# Side-chain recognition in a minibinder for an Ap4A hydrolase

The target is the diadenosine tetraphosphate (Ap4A) HIT family hydrolase from Arenicella.

Target sequence: MYELHPTLKADTIAIGDLNLCELRLMNNALVPWLILVPKRPNISEAYQLSEDEQIQLCQETSLISELTMQIFQGDKLNTGAIGNIVPQLHIHIVIRYQVDPVWPKPVWGNIEEHPYTHEEIKLVRQTLHTSIQQKLARFRPH

Starting minibinder sequence: NKLKRKLEILKELKKEFLKLYKELEKEADEDDDDEIKYLAHIAAMIVIFLMFQEHNVRYKYEREREEGRDGRRDRRR

All structures and binding outcomes below were predicted by computation, not measured.

## 1. Positions 52 and 56

With tyrosine in place of the binder's Phe52 and lysine in place of Asn56, the design was expected to bind far less tightly. Phe52 had filled a largely hydrophobic pocket formed by the target's Ala29, Leu30, Val31, Pro32, Phe72, Tyr97 and Tyr116. Tyrosine hydrogen-bonded to Tyr116 but lost Leu30 and Tyr97, while lysine left Asp100 for Tyr97 and Val99. Either substitution could have been responsible, and the starting design remained the running best.

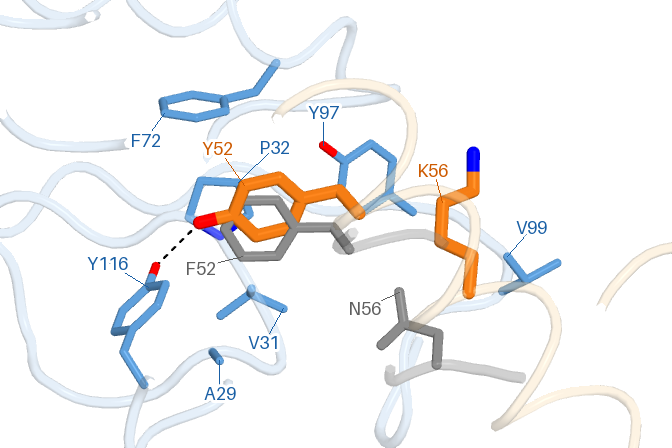
Tyr52 and Lys56 near target Phe72, Tyr97, Val99 and Tyr116, with old side chains gray, new ones orange and target residues blue. These views use one predicted model apiece and draw its polar contacts as dashes; the description keeps to bonds found in a majority of the models.

## 2. Positions 48 and 51

Once methionine stood in place of Ile48 and alanine in place of Met51, predicted binding fell sharply. Ile48, on the binder's second helix, had touched target Phe72, Leu123, Val124 and Thr127; methionine kept only Leu123 and Val124. Alanine gave up Met51's packing against Tyr116 and Glu120. Thinner packing in the middle of the interface probably explained the loss.

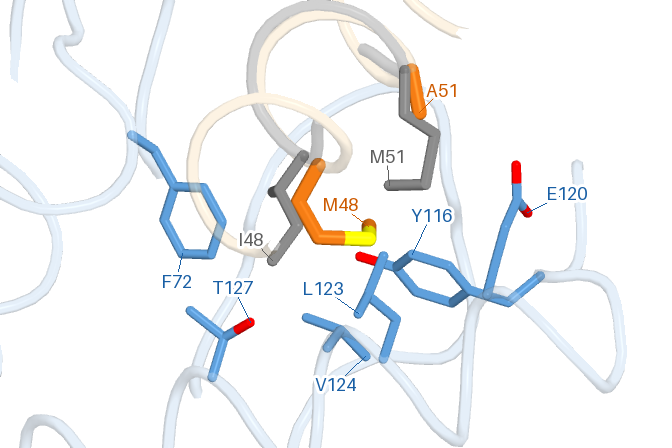
Met48 and Ala51 with target Phe72, Tyr116, Glu120, Leu123, Val124 and Thr127.

## 3. Positions 45 and 63

Versus the running best, tyrosine in place of Met45 with asparagine in place of Arg63 was predicted to bind worse. Tyrosine retained target Ile71, reached Thr127 and hydrogen-bonded to Ser131, although binder His41 lost Thr127. The short, neutral asparagine could not reproduce arginine's salt bridge to target Glu112, which may have outweighed the new contacts.

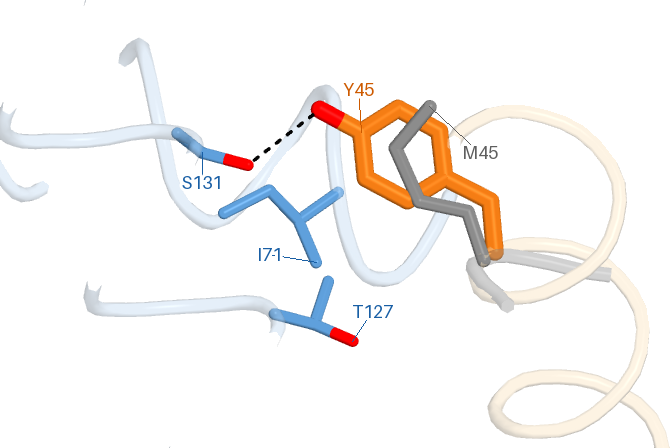
Tyrosine in place of Met45, with target Ile71, Thr127 and Ser131.

## 4. Positions 47 and 53

The modelled affinity of the design with arginine in place of Val47 and asparagine in place of Gln53 came out far behind. Arginine still lay against target Leu123, but brought a charge to that hydrophobic contact. Position 53 remained marginal, grazing Val99. Indirect effects may have contributed, since binder Tyr21 lost Leu123 and Phe52 lost Tyr97.

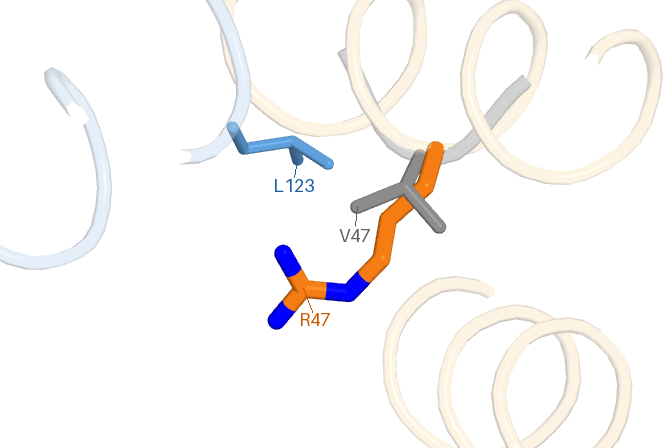
Arginine in place of Val47, with target Leu123.

## 5. Positions 45 and 48

The computed effect of proline in place of Met45 and serine in place of Ile48 was strongly detrimental. Proline traded target Ile71 for Thr127. Serine hydrogen-bonded to Thr127 but abandoned Phe72, Leu123 and Val124, and binder His41 lost its bond to Ser131. Both the missing hydrophobic bulk and proline's tendency to distort helices were plausible causes.

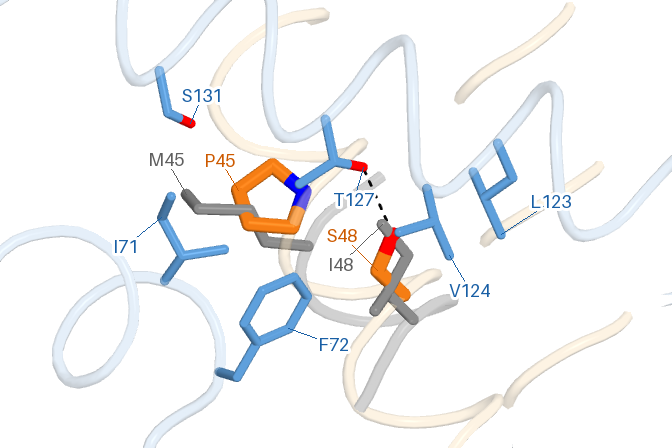
Pro45 and Ser48 with target Ile71, Phe72, Leu123, Val124, Thr127 and Ser131.

## 6. Positions 49 and 53

The design with methionine in place of Phe49 and glutamate in place of Gln53 was set aside as a weaker predicted binder. The phenyl ring had rested against target Gln73 and Tyr97, whereas methionine held only Gln73. Glutamate merely brushed Val99, and binder Met45 slipped off Ile71. A broad ring seemed better able to reach Tyr97 than a flexible chain.

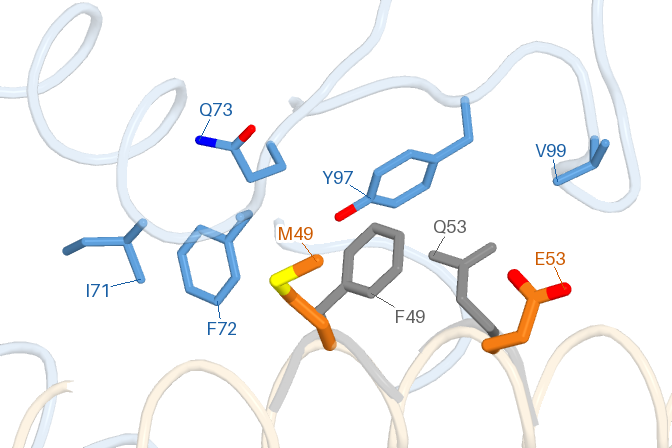
Met49 and Glu53 with target Ile71, Phe72, Gln73, Tyr97 and Val99.

## 7. Positions 49 and 53

With aspartate in place of Phe49 and asparagine in place of Gln53, the binder was expected to bind less tightly. Neither new residue held a lasting contact, and binder Phe52 also lost target Tyr97. Binder His55 gained a hydrogen bond to His114 and Asn56 reached Pro101, but these apparently did not compensate for uncovering Gln73 and Tyr97.

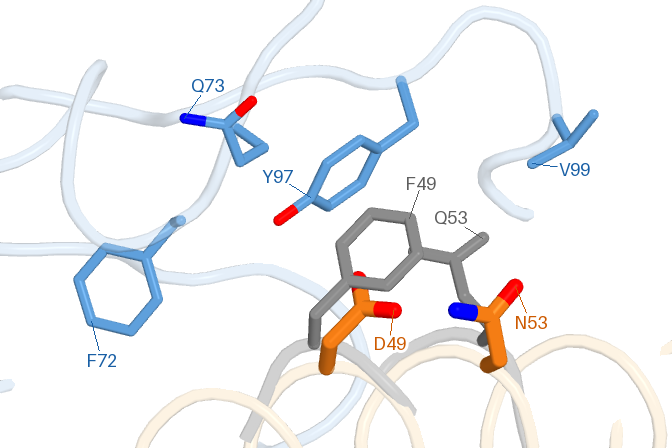
Asp49 and Asn53 with target Phe72, Gln73, Tyr97 and Val99.

## 8. Positions 21 and 52

Once glutamine stood in place of Tyr21 and asparagine in place of Phe52, predicted binding dropped steeply. Tyr21, on the first helix, had leaned on target Leu123, which glutamine scarcely reached. Of the pocket around position 52, asparagine retained only Phe72 and Tyr97. Small polar amides probably covered these nonpolar surfaces poorly, though their separate costs were unresolved.

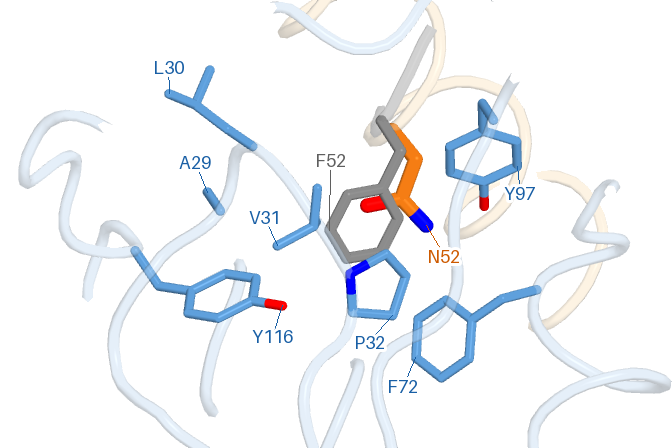
Asparagine in place of Phe52, with target Ala29, Leu30, Val31, Pro32, Phe72, Tyr97 and Tyr116.

## 9. Positions 44 and 53

Versus the running best, tyrosine in place of Ala44 with valine in place of Gln53 was predicted to bind far worse. Alanine had lightly touched target Leu123 and Thr127, and glutamine Tyr97 and Val99. The new complex could not be modelled reliably, so its contacts offered no explanation. Crowding by a large ring at position 44 was one possibility.

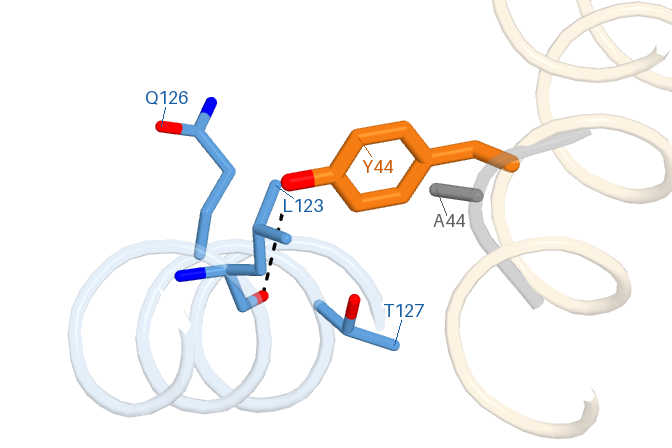
Tyrosine in place of Ala44, with target Leu123, Gln126 and Thr127.

## 10. Positions 49 and 59

The modelled affinity of the design with methionine in place of Phe49 and threonine in place of Tyr59 came out behind. Methionine again missed target Tyr97. Tyr59 had spanned the target's loop residues Leu30, Pro101 and Glu112, but the shorter threonine reached only Pro101. Binder Arg63 exchanged its salt bridge for contacts with Pro101, and Lys60 lost its hydrogen bond to the Val99 backbone, suggesting a looser hold on these loops.

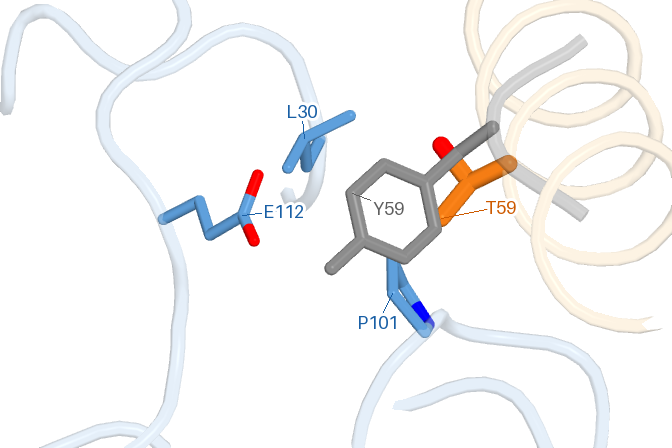
Threonine in place of Tyr59, with target Leu30, Pro101 and Glu112.

## 11. Positions 51 and 60

The computed effect of phenylalanine in place of Met51 and glycine in place of Lys60 was strongly unfavorable. Phenylalanine kept target Tyr116 and Glu120 and added Val124, so lost packing there was no explanation. Glycine removed the hydrogen bond to the Val99 backbone and may have destabilized the helix, although a strained fit of the ring could not be excluded.

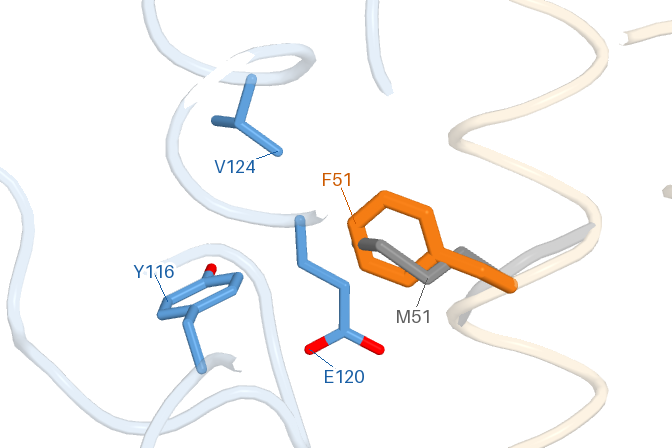
Phenylalanine in place of Met51, with target Tyr116, Glu120 and Val124.

## 12. Positions 44 and 52

The design with serine in place of Ala44 and tyrosine in place of Phe52 was predicted to bind better and became the running best. Serine turned a glancing contact into a hydrogen bond with target Thr127. Tyrosine bonded to Tyr116 and kept all the pocket contacts except Leu30. Binder Met51 also reached Val124, and His55 bonded to His114.

Both hydroxyls thus found partners with little loss of packing. Tyr52 had also appeared in design 1, so either Lys56 had been harmful there or Ser44 supplied much of the benefit here.

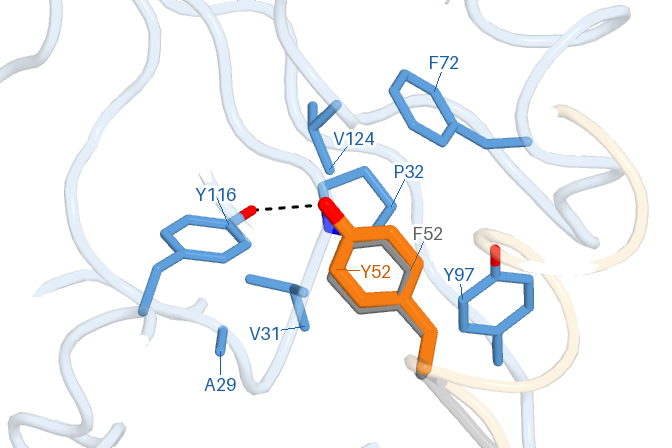
Tyrosine in place of Phe52, with target Ala29, Val31, Pro32, Phe72, Tyr97, Tyr116 and Val124.

## 13. Positions 41 and 55

With threonine in place of His41 and methionine in place of His55, the binder was expected to bind less tightly than design 12. His41 had lain along target Thr127, Thr130 and Ser131, hydrogen-bonding to the last; threonine touched only Thr130. Methionine contacted Ala29, Leu30 and His114 but forfeited histidine's hydrogen bonds to His114 and Glu120. The lost polar pairings were a likely cost.

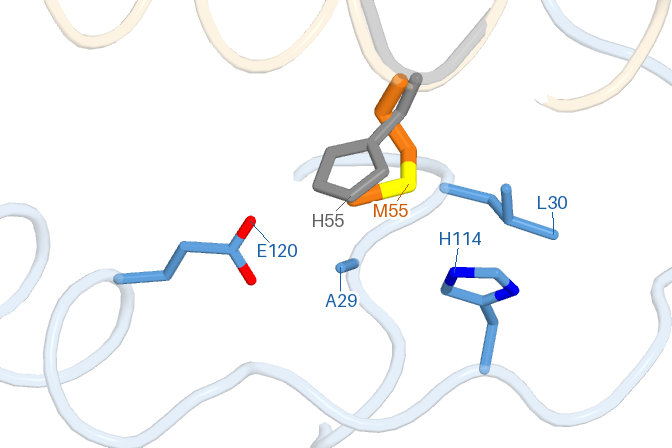
Methionine in place of His55, with target Ala29, Leu30, His114 and Glu120.

## 14. Positions 51 and 56

Once alanine stood in place of Met51 and aspartate in place of Asn56, predicted binding fell well below the running best. Alanine vacated target Tyr116, Glu120 and Val124, echoing design 2. Aspartate added a contact with Pro101 but set a negative charge beside Asp100. A packing gap and charge repulsion could each have contributed.

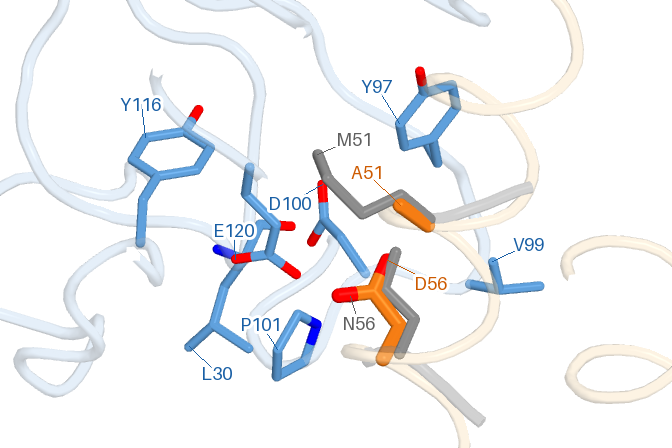
Ala51 and Asp56 with target Tyr97, Val99, Asp100, Pro101, Tyr116 and Glu120.

## 15. Positions 45 and 49

Versus the running best, asparagine in place of Met45 with histidine in place of Phe49 was predicted to bind much worse. Met45 by now only grazed target Thr127 and Ser131, and asparagine's contacts were similarly faint. Histidine only skimmed Gln73 and Tyr97, while binder Tyr52 lost Tyr97. A smaller, more polar ring seemed a poor replacement, and asparagine may also have weakened the helix.

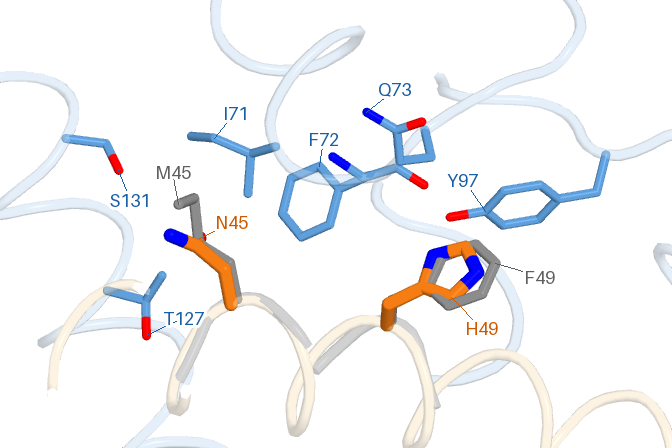
Asn45 and His49 with target Ile71, Phe72, Gln73, Tyr97, Thr127 and Ser131.

## 16. Positions 55 and 56

The modelled affinity of the design with asparagine in place of His55 and isoleucine in place of Asn56 came out ahead, and both substitutions were kept. Asn55 gave up target His114 but, unlike methionine, preserved the hydrogen bond to Glu120 and added one to the Ala29 backbone. Ile56 extended the contact with Asp100 to Val99 and Pro101. An uncharged, hydrophobic side chain plausibly suited this loop better than lysine or aspartate had, though neither substitution was tested alone.

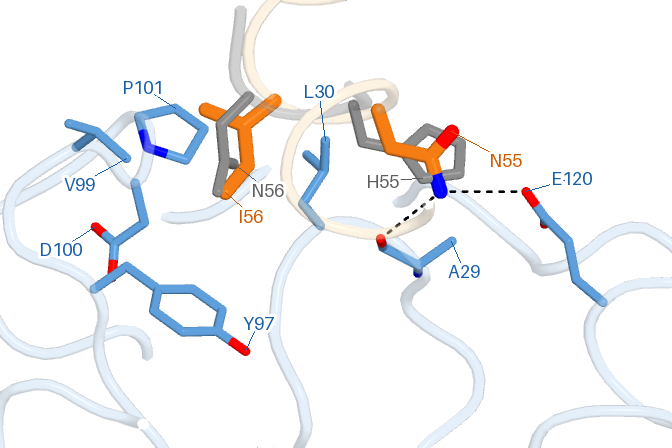
Asn55 and Ile56 with target Ala29, Leu30, Tyr97, Val99, Asp100, Pro101 and Glu120.

## What the target wants from a binder

Design 16 was the best overall. It carried Ser44, Tyr52, Asn55 and Ile56, had a confidently modelled interface, and was predicted to bind far better than the starting design.

Final sequence: NKLKRKLEILKELKKEFLKLYKELEKEADEDDDDEIKYLAHIASMIVIFLMYQENIVRYKYEREREEGRDGRRDRRR

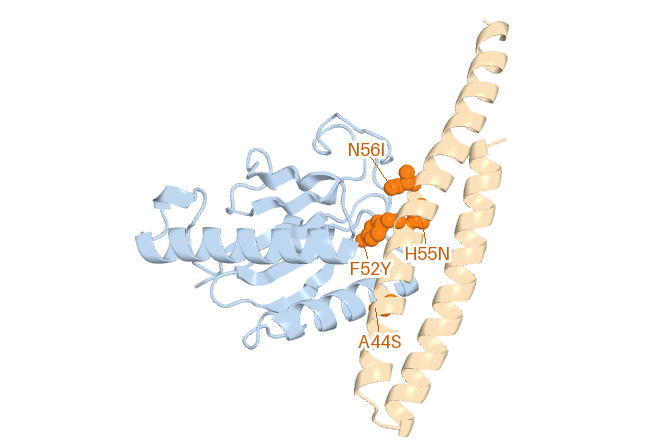
The final complex, with the target pale blue, the binder pale orange and side chains that differ from the start as orange spheres.

Because substitutions came in pairs, preferences at single positions remained inferences. The predictions favored a well-filled hydrophobic center on the binder's second helix: Ile48 against target Phe72, Leu123 and Val124, Phe49 against Gln73 and Tyr97, Met51 against Tyr116, and an aromatic ring at 52, where tyrosine could also bond to Tyr116. Binder Tyr21 and Val47 covered Leu123, while Ile56 and Tyr59 covered the loop around Pro101.

Around this center, they favored polar side chains with definite partners: binder His41 with target Ser131, a small Ser44 with Thr127, Asn55 with Ala29 and Glu120, Lys60 with the Val99 backbone, and Arg63 with Glu112.

They disfavored designs that shrank the central side chains, placed charge at 47, 49 or 56, put a bulky ring at 44, or introduced proline or glycine into the helix. New hydrogen bonds accompanied better predicted binding only when the existing packing and polar pairings largely survived.